Engineer: The target is endoribonuclease YbeY from a Paceibacterota bacterium: MLRPDTISIINQTKGKLPRLPFANIKDKILGKKYELSIVFLEDKEIKKINKKYRGKNKPTNVLSFSLAENSGEILLAPDVIKKEAPKFGMNIKNFTGFLIIHGMLHLLGFDHGSTMEAKEEKWKKYFHIK

The starting antibody Fv is: VH: QVQLQESGPGLVAPSQSLSITCTVSGFSLSKAVFNWVRQPPGKGLEWLGMILRKGPTMYNSALKSRLSISKDNSKSQVFLKMNSLHTDDTARYYCARDGYNSFKYWGQGTTVTVSS VL: DIVLTQSPASLSASVGETVTITCRASGNVDIINAWYQQKQGKSPQLLVYYNNKLEDGVPSRFSGSGSGTQYSLKINSLQPDDFGSYYCQHSLIINVTFGGGTKLEIK

The predicted pose of the binder on its target:
């Protein structure tokens, strides 16, 4: 099956990407016409972006950027995810899946709060992300 | 129709600052990312920086200490400022709208000459 | 940051010929590759985005292809109006860059 031409997945790290249904998650949450780029970055690279975007001089696990009404970019830091996953009681694969859902909900315009948390739980259950 | 039009000073002395305005019509500034690109005479395209929908900026790392991008949504204008000009900053300066990881809309560009 | 190496730097060809311009990325850019045509004295015009999608109004004799780190723009049946410069591009928030350009001269 060919990957939809509305998703791009770019690994700029030396590690392997977790096996997740990125395209299916994107299609269900954002819709088939939404154009999404998911980029996996080294800690230092995402730290630079986090400083520029949010004024915080430290690595973060995920950043999302809406580029246009139906276009966005999600940045992930696998090494930060690896360090933080135990704190959330999740393995690396499941925590990555959760952060991608989280990032997509931000692209839809949700902010942290009970509404977003409810949608996160719904999609975690749908995609079997413990 | 979406239109972008750059206006700038034309001739500027070295060590001074450059200010260019991109006036946008047919589109709200809050709905897209805007980029600045320059092209020295006879040379290739060089990306300078962008301003995101919500206002944060990203810059070409080689030039970031001298660049400032801002916008005014109420005036439909995007601004480029470059400090400490050198003669090799002589170029045609373009603004462009990002979308779908490409630049579909470009202004006609404005030529800036840095000379004594 | 991704660096795009475009080749050839210049190319001469006759009307009716088919030419191919290449763009090599220093890392995997997946489908995030675009091509622009710039006629002398004019602004760049988008030809191809997302690797192989043709922008509206661009003649079908233009086509993009590639994957991973190697990308090409092919122009079939060259016309006199095709002379000018061509640029590849990679554009993400984390990195926007252009190739060095290819000057296409019509014999």
């Amino acid at each position: 099956m060919l990957r939809p031409d509305t998703i791009s997945i770019i690994n700029q790290t030396k590690g392997k990407l977790p096996r997740l249904p990125f395209a299916n998650i994107k299609d269900k949450i954002l819709g088939k016409k939404y154009e999404l780029s998911i980029v996996f970055l080294e800690d230092k690279e995402i730290k630079k972006i986090n400083k520029k975007y949010r004024g915080k001089n430290k690595p973060t696990n995920v950043l999302s950027f809406s580029l246009a009404e139906n276009s966005g970019e999600i940045l992930l830091a696998p090494d930060v995810i690896k360090k933080e996953a135990p704190k959330f009681g999740m393995n690396i694969k499941n925590f990555t899946g959760f952060l991608i859902i989280h990032g997509m909900l931000h692209l839809l315009g949700f902010d942290h709060g009970s509404t977003m948390e409810a949608k996160e739980e719904k999609w975690k259950k749908y995609f079997h992300i413990k | 129709q979406v239109q972008l039009q750059e206006s700038g000073p034309g001739l500027v002395a070295p060590s001074q600052s450059l200010s260019i305005t991109c006036t946008v019509s047919g589109f709200s500034l809050s709905k897209a990312v805007f980029n600045w690109v320059r092209q020295p005479p006879g040379k290739g395209l060089e990306w300078l920086g962008m301003i995101l929908r919500k206002g944060p900026t990203m810059y070409n790392s080689a030039l970031k200490s001298r660049l400032s991008i801002s916008k005014d949504n109420s005036k439909s204008q995007v601004f480029l400022k470059m400090n400490s000009l050198h003669t090799d900053d002589t170029a045609r300066y373009y603004c462009a709208r990002d979308g779908y990881n490409s630049f579909k809309y470009w202004g006609q560009g404005t030529t800036v000459t840095v000379s004594s | 940051d991704i660096v795009l190496t475009q080749s050839p730097a210049s190319l001469s060809a006759s009307v009716g010929e088919t030419v191919t311009i290449t763009c090599r990325a220093s890392g995997n850019v997946d489908i995030i590759n675009a091509w622009y045509q710039q006629k002398q004295g004019k602004s760049p015009q988008l030809l191809v985005y997302y690797n192989n999608k043709l922008e509206d109004g661009v003649p079908s004799r233009f086509s993009g292809s590639g994957s991973g780190t190697q990308y090409s723009l092919k122009i079939n049946s060259l016309q006199p109006d095709d002379f000018g410069s061509y640029y590849c591009q990679h554009s993400l928030i984390i990195n926007v860059t252009f190739g060095g350009g290819t000057k296409l001269e019509i014999k």

How does it sit?

Analyst: All structures and binding outcomes here are computed predictions, with no assay behind them. Numbering runs sequentially along each chain.

VL CDR3 lays Ile93 and Ile94 across a hydrophobic patch that includes target Leu41, Phe65 and Leu67. VL Asp30 hydrogen-bonds to target Ser8, and VL Lys53 pairs with target Asp5. VH CDR2 spans the target's Phe65 to Ala68 strand and the helix bearing Tyr53.

Engineer: What happens with VL Ile93 to Asn and VL Ile94 to Val?

Analyst: The mutant underperforms the start by a wide margin in silico. The pose shifts: VL Asn93 leaves target Phe65 and Leu67 and hydrogen-bonds to Gln12, while VL Val94 moves from target Leu41, Ile49 and Leu75 to Phe65. A smaller, more polar pair may suit this patch poorly.

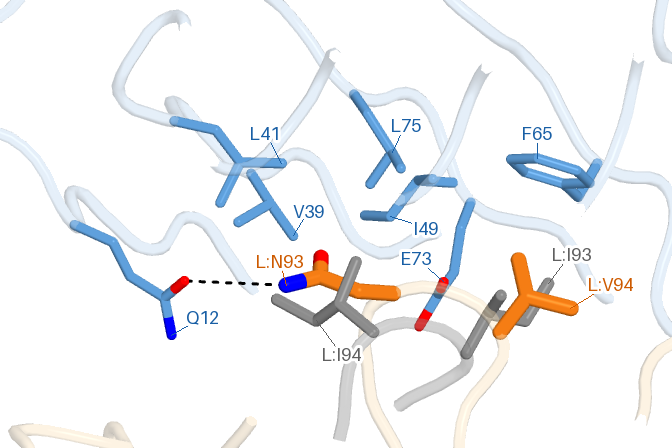
VL Ile93 to Asn and Ile94 to Val, with old side chains gray, new ones orange, and target residues including Gln12, Leu41 and Phe65 blue. In every panel, a dashed line is a polar contact in that particular model; some don't hold up in repeat predictions, and the text doesn't count them.

Engineer: And VH Asn101 to Phe?

Analyst: It outperforms the start in silico and becomes the working design. This CDR3 Asn only grazes the target, whereas Phe rests against target Glu35, Leu36, Ser37 and Leu67. The ring probably covers strand surface that Asn leaves open.

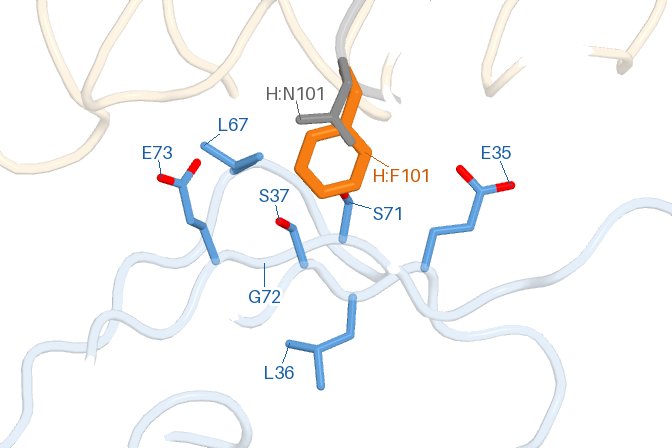
VH Asn101 to Phe, with target Glu35, Leu36, Ser37 and Leu67.

Engineer: VL Ile93 to Ala?

Analyst: That underperforms the working design in silico. Ala keeps the same target partners, Phe65, Leu67 and Glu73, including the backbone hydrogen bond to Glu73. Its lone methyl presumably fills the space less well.

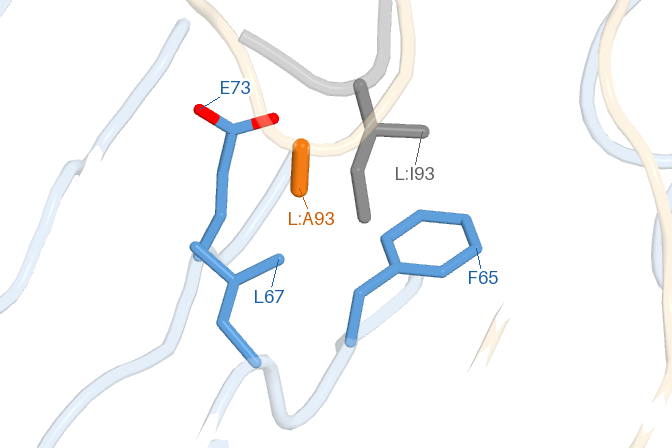
VL Ile93 to Ala, with target Phe65, Leu67 and Glu73.

Engineer: What about VL Asp30 to Thr?

Analyst: In silico, it underperforms heavily. Thr still touches target Ile10 but loses Asp's hydrogen bonds to target Ser8 and the Ile9 backbone. The carboxylate appears to anchor CDR1 here.

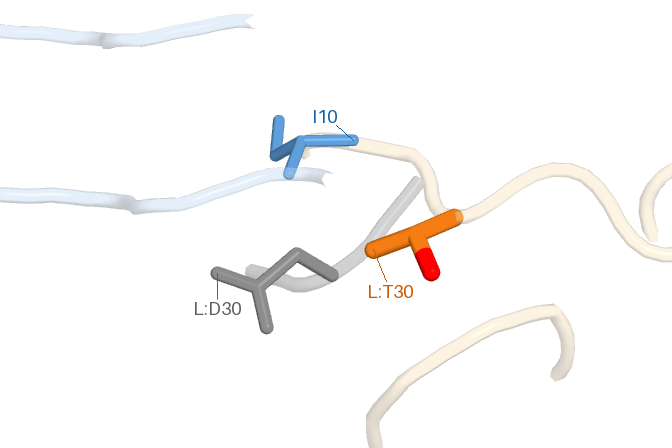
VL Asp30 to Thr beside target Ile10, with the old binder overlaid on the new pose.

Engineer: VL Lys53 to Arg?

Analyst: The two are about level in silico, so Lys stays. In this design either CDR2 residue forms a salt bridge with target Glu35, and Arg's extra contact with target Pro4 brings no evident benefit.

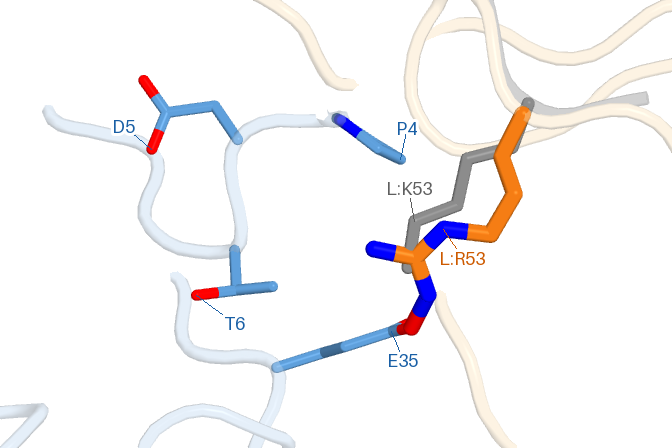
VL Lys53 to Arg, with target Pro4, Asp5 and Glu35.

Engineer: How about VL Ile31 to Asn with VL Ser91 to Phe?

Analyst: This mutant outperforms in silico, and both changes join the working design. VL residue 31 gives up target Ser8 and merely brushes Arg3, while neither side chain at VL 91 holds a steady contact. Elsewhere, VH Arg97 gains a salt bridge to target Glu69. The benefit may be indirect, since the local contacts don't explain it, and neither change can be credited alone.

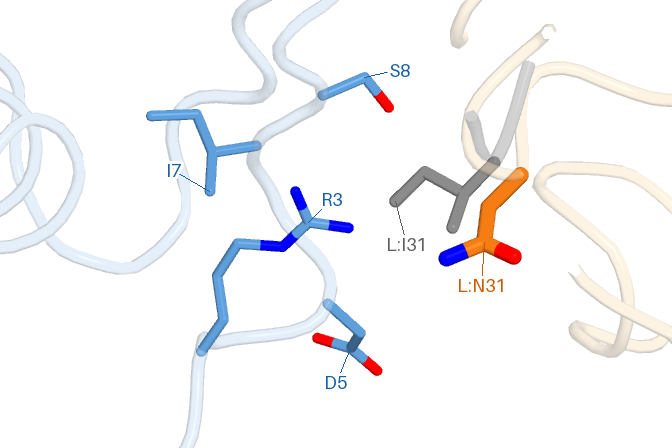
VL Ile31 to Asn, with target Arg3 and Ser8.

Engineer: VH Val33 to Ala?

Analyst: It roughly ties in silico, and Val remains. Both side chains reach target Leu67 from CDR1, so Val's extra bulk seems dispensable.

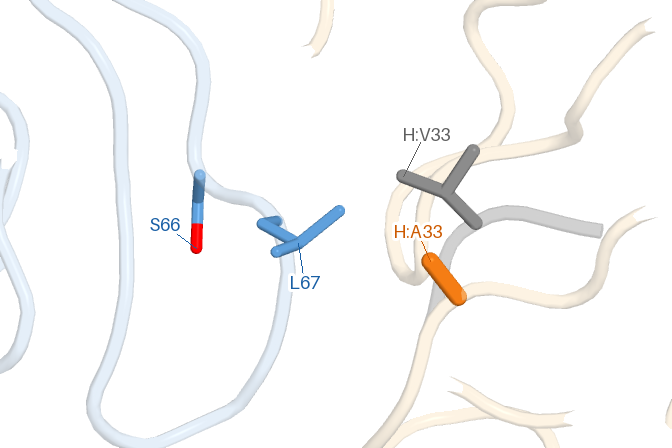
VH Val33 to Ala, with target Ser66 and Leu67.

Engineer: What if VL takes Asn31 to Tyr, Leu92 to Tyr and Ile93 to Phe?

Analyst: The mutant greatly underperforms in silico. No reliable binding arrangement emerges, so its contacts are unknown. Three new rings may crowd the interface, particularly where VL Ile93 fits against target Phe65, Leu67 and Glu73.

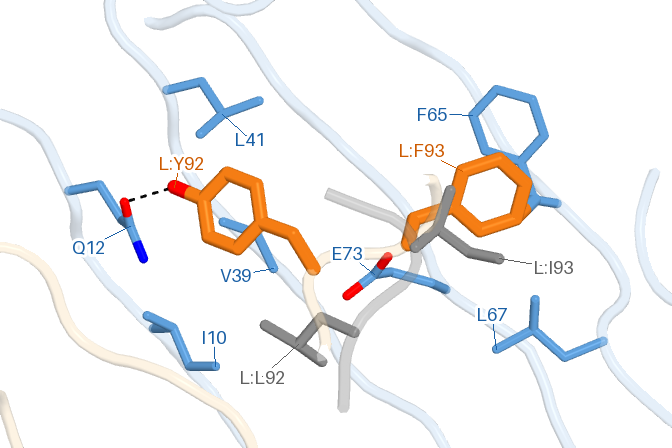
VL Ile93 to Phe and Leu92 to Tyr, with target Phe65, Leu67 and Glu73.

Engineer: VH Lys104 to Tyr, with VL Leu92 to Tyr and VL Ile94 to Leu?

Analyst: Together they underperform in silico. VH residue 104 loses its salt bridge to target Glu69, and the pose moves. VL residue 92 trades target Glu73 for a hydrogen bond to Gln12, while VL Leu94 leaves target Leu41, Ile49 and Leu75 for Tyr53, Phe65 and Glu73. Either the lost charge pair or the rearrangement could be responsible.

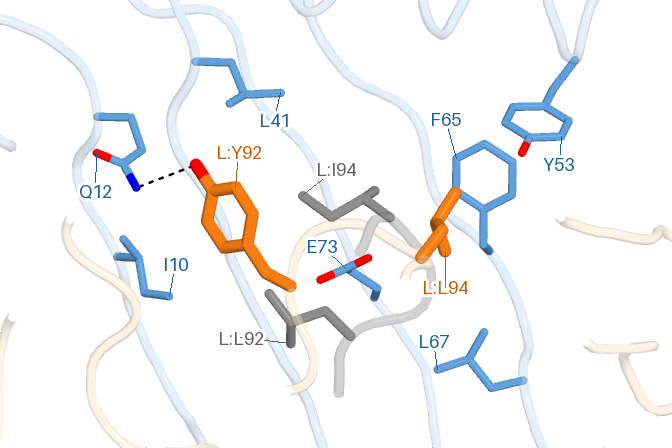
VL Ile94 to Leu and Leu92 to Tyr near target Gln12, Tyr53 and Phe65, with the old binder overlaid on the new pose.

Engineer: And VH Lys104 to Ile, VL Lys53 to Asn and VL Leu92 to Met?

Analyst: In silico this combination underperforms. Replacing the lysines removes salt bridges to target Glu69, Asp5 and Glu35, while VL residue 92 moves from target Glu73 to Ile10 and Val39. The lost charge pairing plausibly outweighs the new hydrophobic contact.

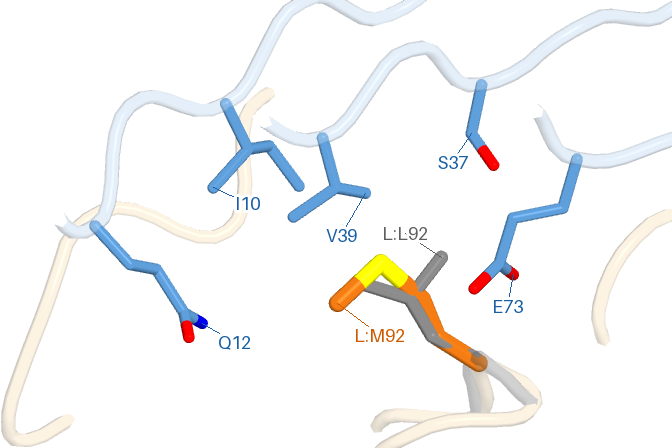
VL Leu92 to Met, with target Ile10, Val39 and Glu73.

Engineer: In VH, what do Ala32 to Ser, Arg53 to Trp and Met58 to Phe do?

Analyst: They leave performance about unchanged in silico and aren't kept. VH Trp53 extends Arg's reach from target Ser66 and Leu67 to Ala68 and Glu69. VH residue 58 swaps target Ile49 and Lys52 for Tyr53 and Phe65, and VH residue 32 stays peripheral. VH Arg97 loses its salt bridge, so gains and losses may cancel.

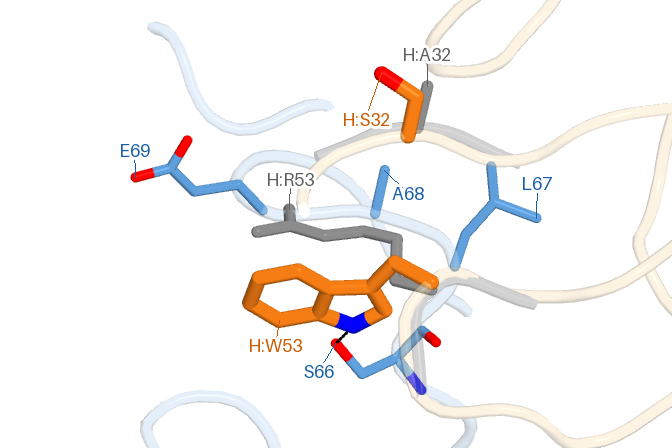
VH Arg53 to Trp and Ala32 to Ser near target Ser66 through Glu69, with the old binder overlaid on the new pose.

Engineer: VH Ala32 to Ile plus VL Asn28 to Thr?

Analyst: The pair underperforms in silico. Both CDR1 positions only skim the target before and after, so their contacts explain little. Losing the bridge between VH Arg97 and target Glu69 may contribute.

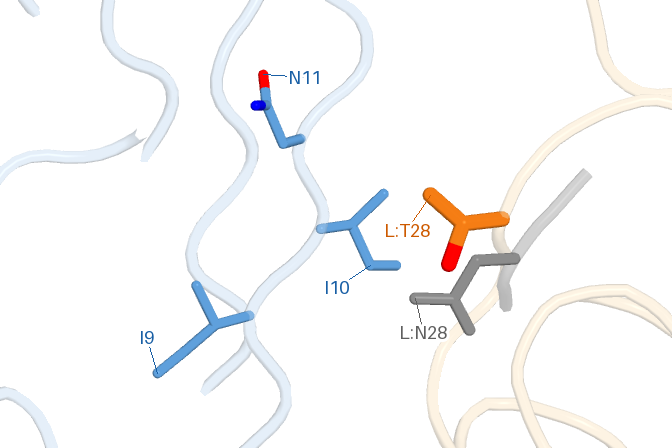
VL Asn28 to Thr, with target Ile9, Ile10 and Asn11.

Engineer: VL Asp30 to Tyr and VL Leu92 to His?

Analyst: That mutant underperforms sharply in silico. VL His92 adds a hydrogen bond to target Glu73, but VL Tyr30 keeps only target Ile10, losing the Arg3 salt bridge and hydrogen bonds to Ser8 and Ile9. Given the Thr result, removing Asp is the likelier cause.

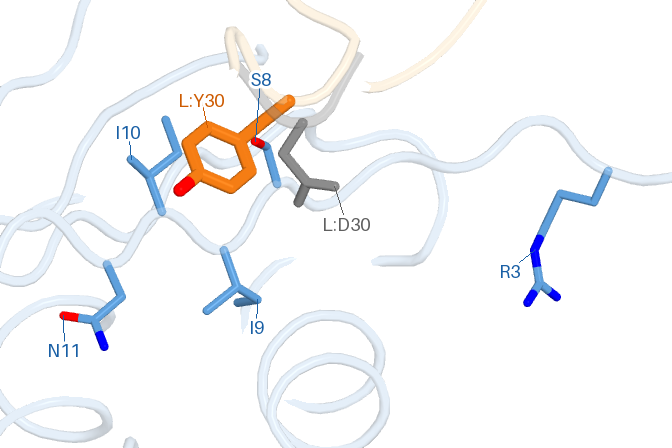
VL Asp30 to Tyr, with target Arg3, Ser8, Ile9 and Ile10.

Engineer: What about Arg53 to Trp, Pro56 to Glu and Gly99 to Lys, all in VH?

Analyst: This set outperforms the working design in silico and is carried forward. In a shifted pose, VH Trp53 lies along target Leu67 to Glu69, hydrogen-bonding to Ser66 and the Leu67 backbone. VH Glu56 replaces Pro's contact with target Tyr53 by a salt bridge to Arg54. VH Lys99, like Gly, makes no lasting contact. Since Trp also appears in a tied mutant, the new charge pair may matter, but no change is isolated.

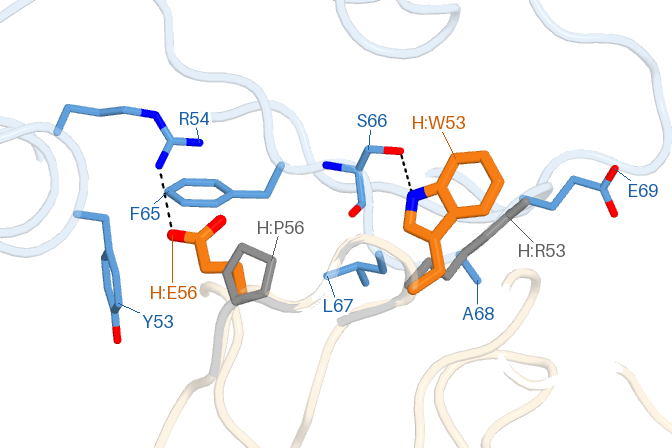
VH Arg53 to Trp and Pro56 to Glu near target Arg54 and Ser66 through Glu69, with the old binder overlaid on the new pose.

Engineer: And VH Trp53 to Ile?

Analyst: Ile underperforms in silico, so Trp stays. The backbone pairing with target Leu67 survives, but the hydrogen bonds to Ser66 and contact with Glu69 disappear. Trp's broad ring, which can also donate a hydrogen bond, seems better suited to this strand.

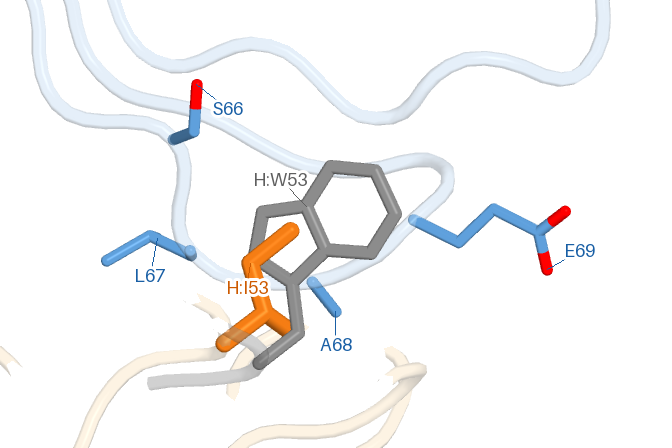
VH Trp53 to Ile, with target Ser66 through Glu69.

Engineer: Which design comes out on top?

Analyst: The one carrying VH Trp53, Glu56, Lys99 and Phe101 with VL Asn31 and Phe91. It far outperforms the start in silico, with a confidently predicted interface.

Its sequence is: VH: QVQLQESGPGLVAPSQSLSITCTVSGFSLSKAVFNWVRQPPGKGLEWLGMILWKGETMYNSALKSRLSISKDNSKSQVFLKMNSLHTDDTARYYCARDKYFSFKYWGQGTTVTVSS VL: DIVLTQSPASLSASVGETVTITCRASGNVDNINAWYQQKQGKSPQLLVYYNNKLEDGVPSRFSGSGSGTQYSLKINSLQPDDFGSYYCQHFLIINVTFGGGTKLEIK

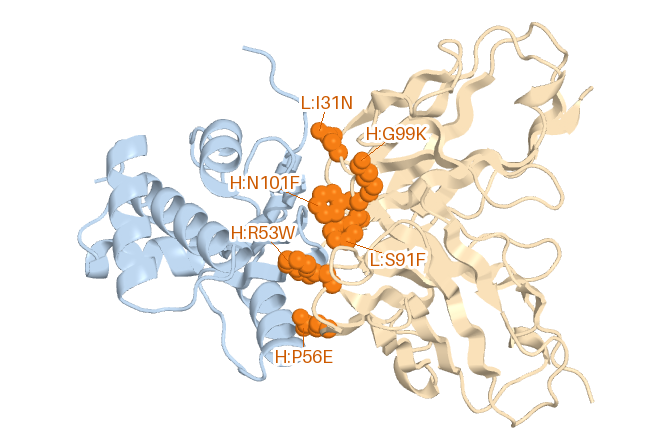
The final complex, with the target pale blue, the binder pale orange and side chains that differ from the start as orange spheres.

Engineer: So what does this target want from a binder?

Analyst: The predictions favor hydrophobic cover around target Leu67, supplied by VH Phe101 and Trp53 and, in the final pose, VL Phe91. They also favor Asp at VL 30 against target Ser8, and Ile at VL 93, probably with Ile at VL 94 beside it.

Complementary charges look useful, though that evidence comes from combined changes: VH Glu56 facing target Arg54, and Lys or Arg at VL 53 near target Asp5 and Glu35. The predictions argue against replacing VL Asp30, shrinking VL Ile93, loading VL 31, 92 and 93 with aromatics together, or stripping lysines that face the target's acidic residues.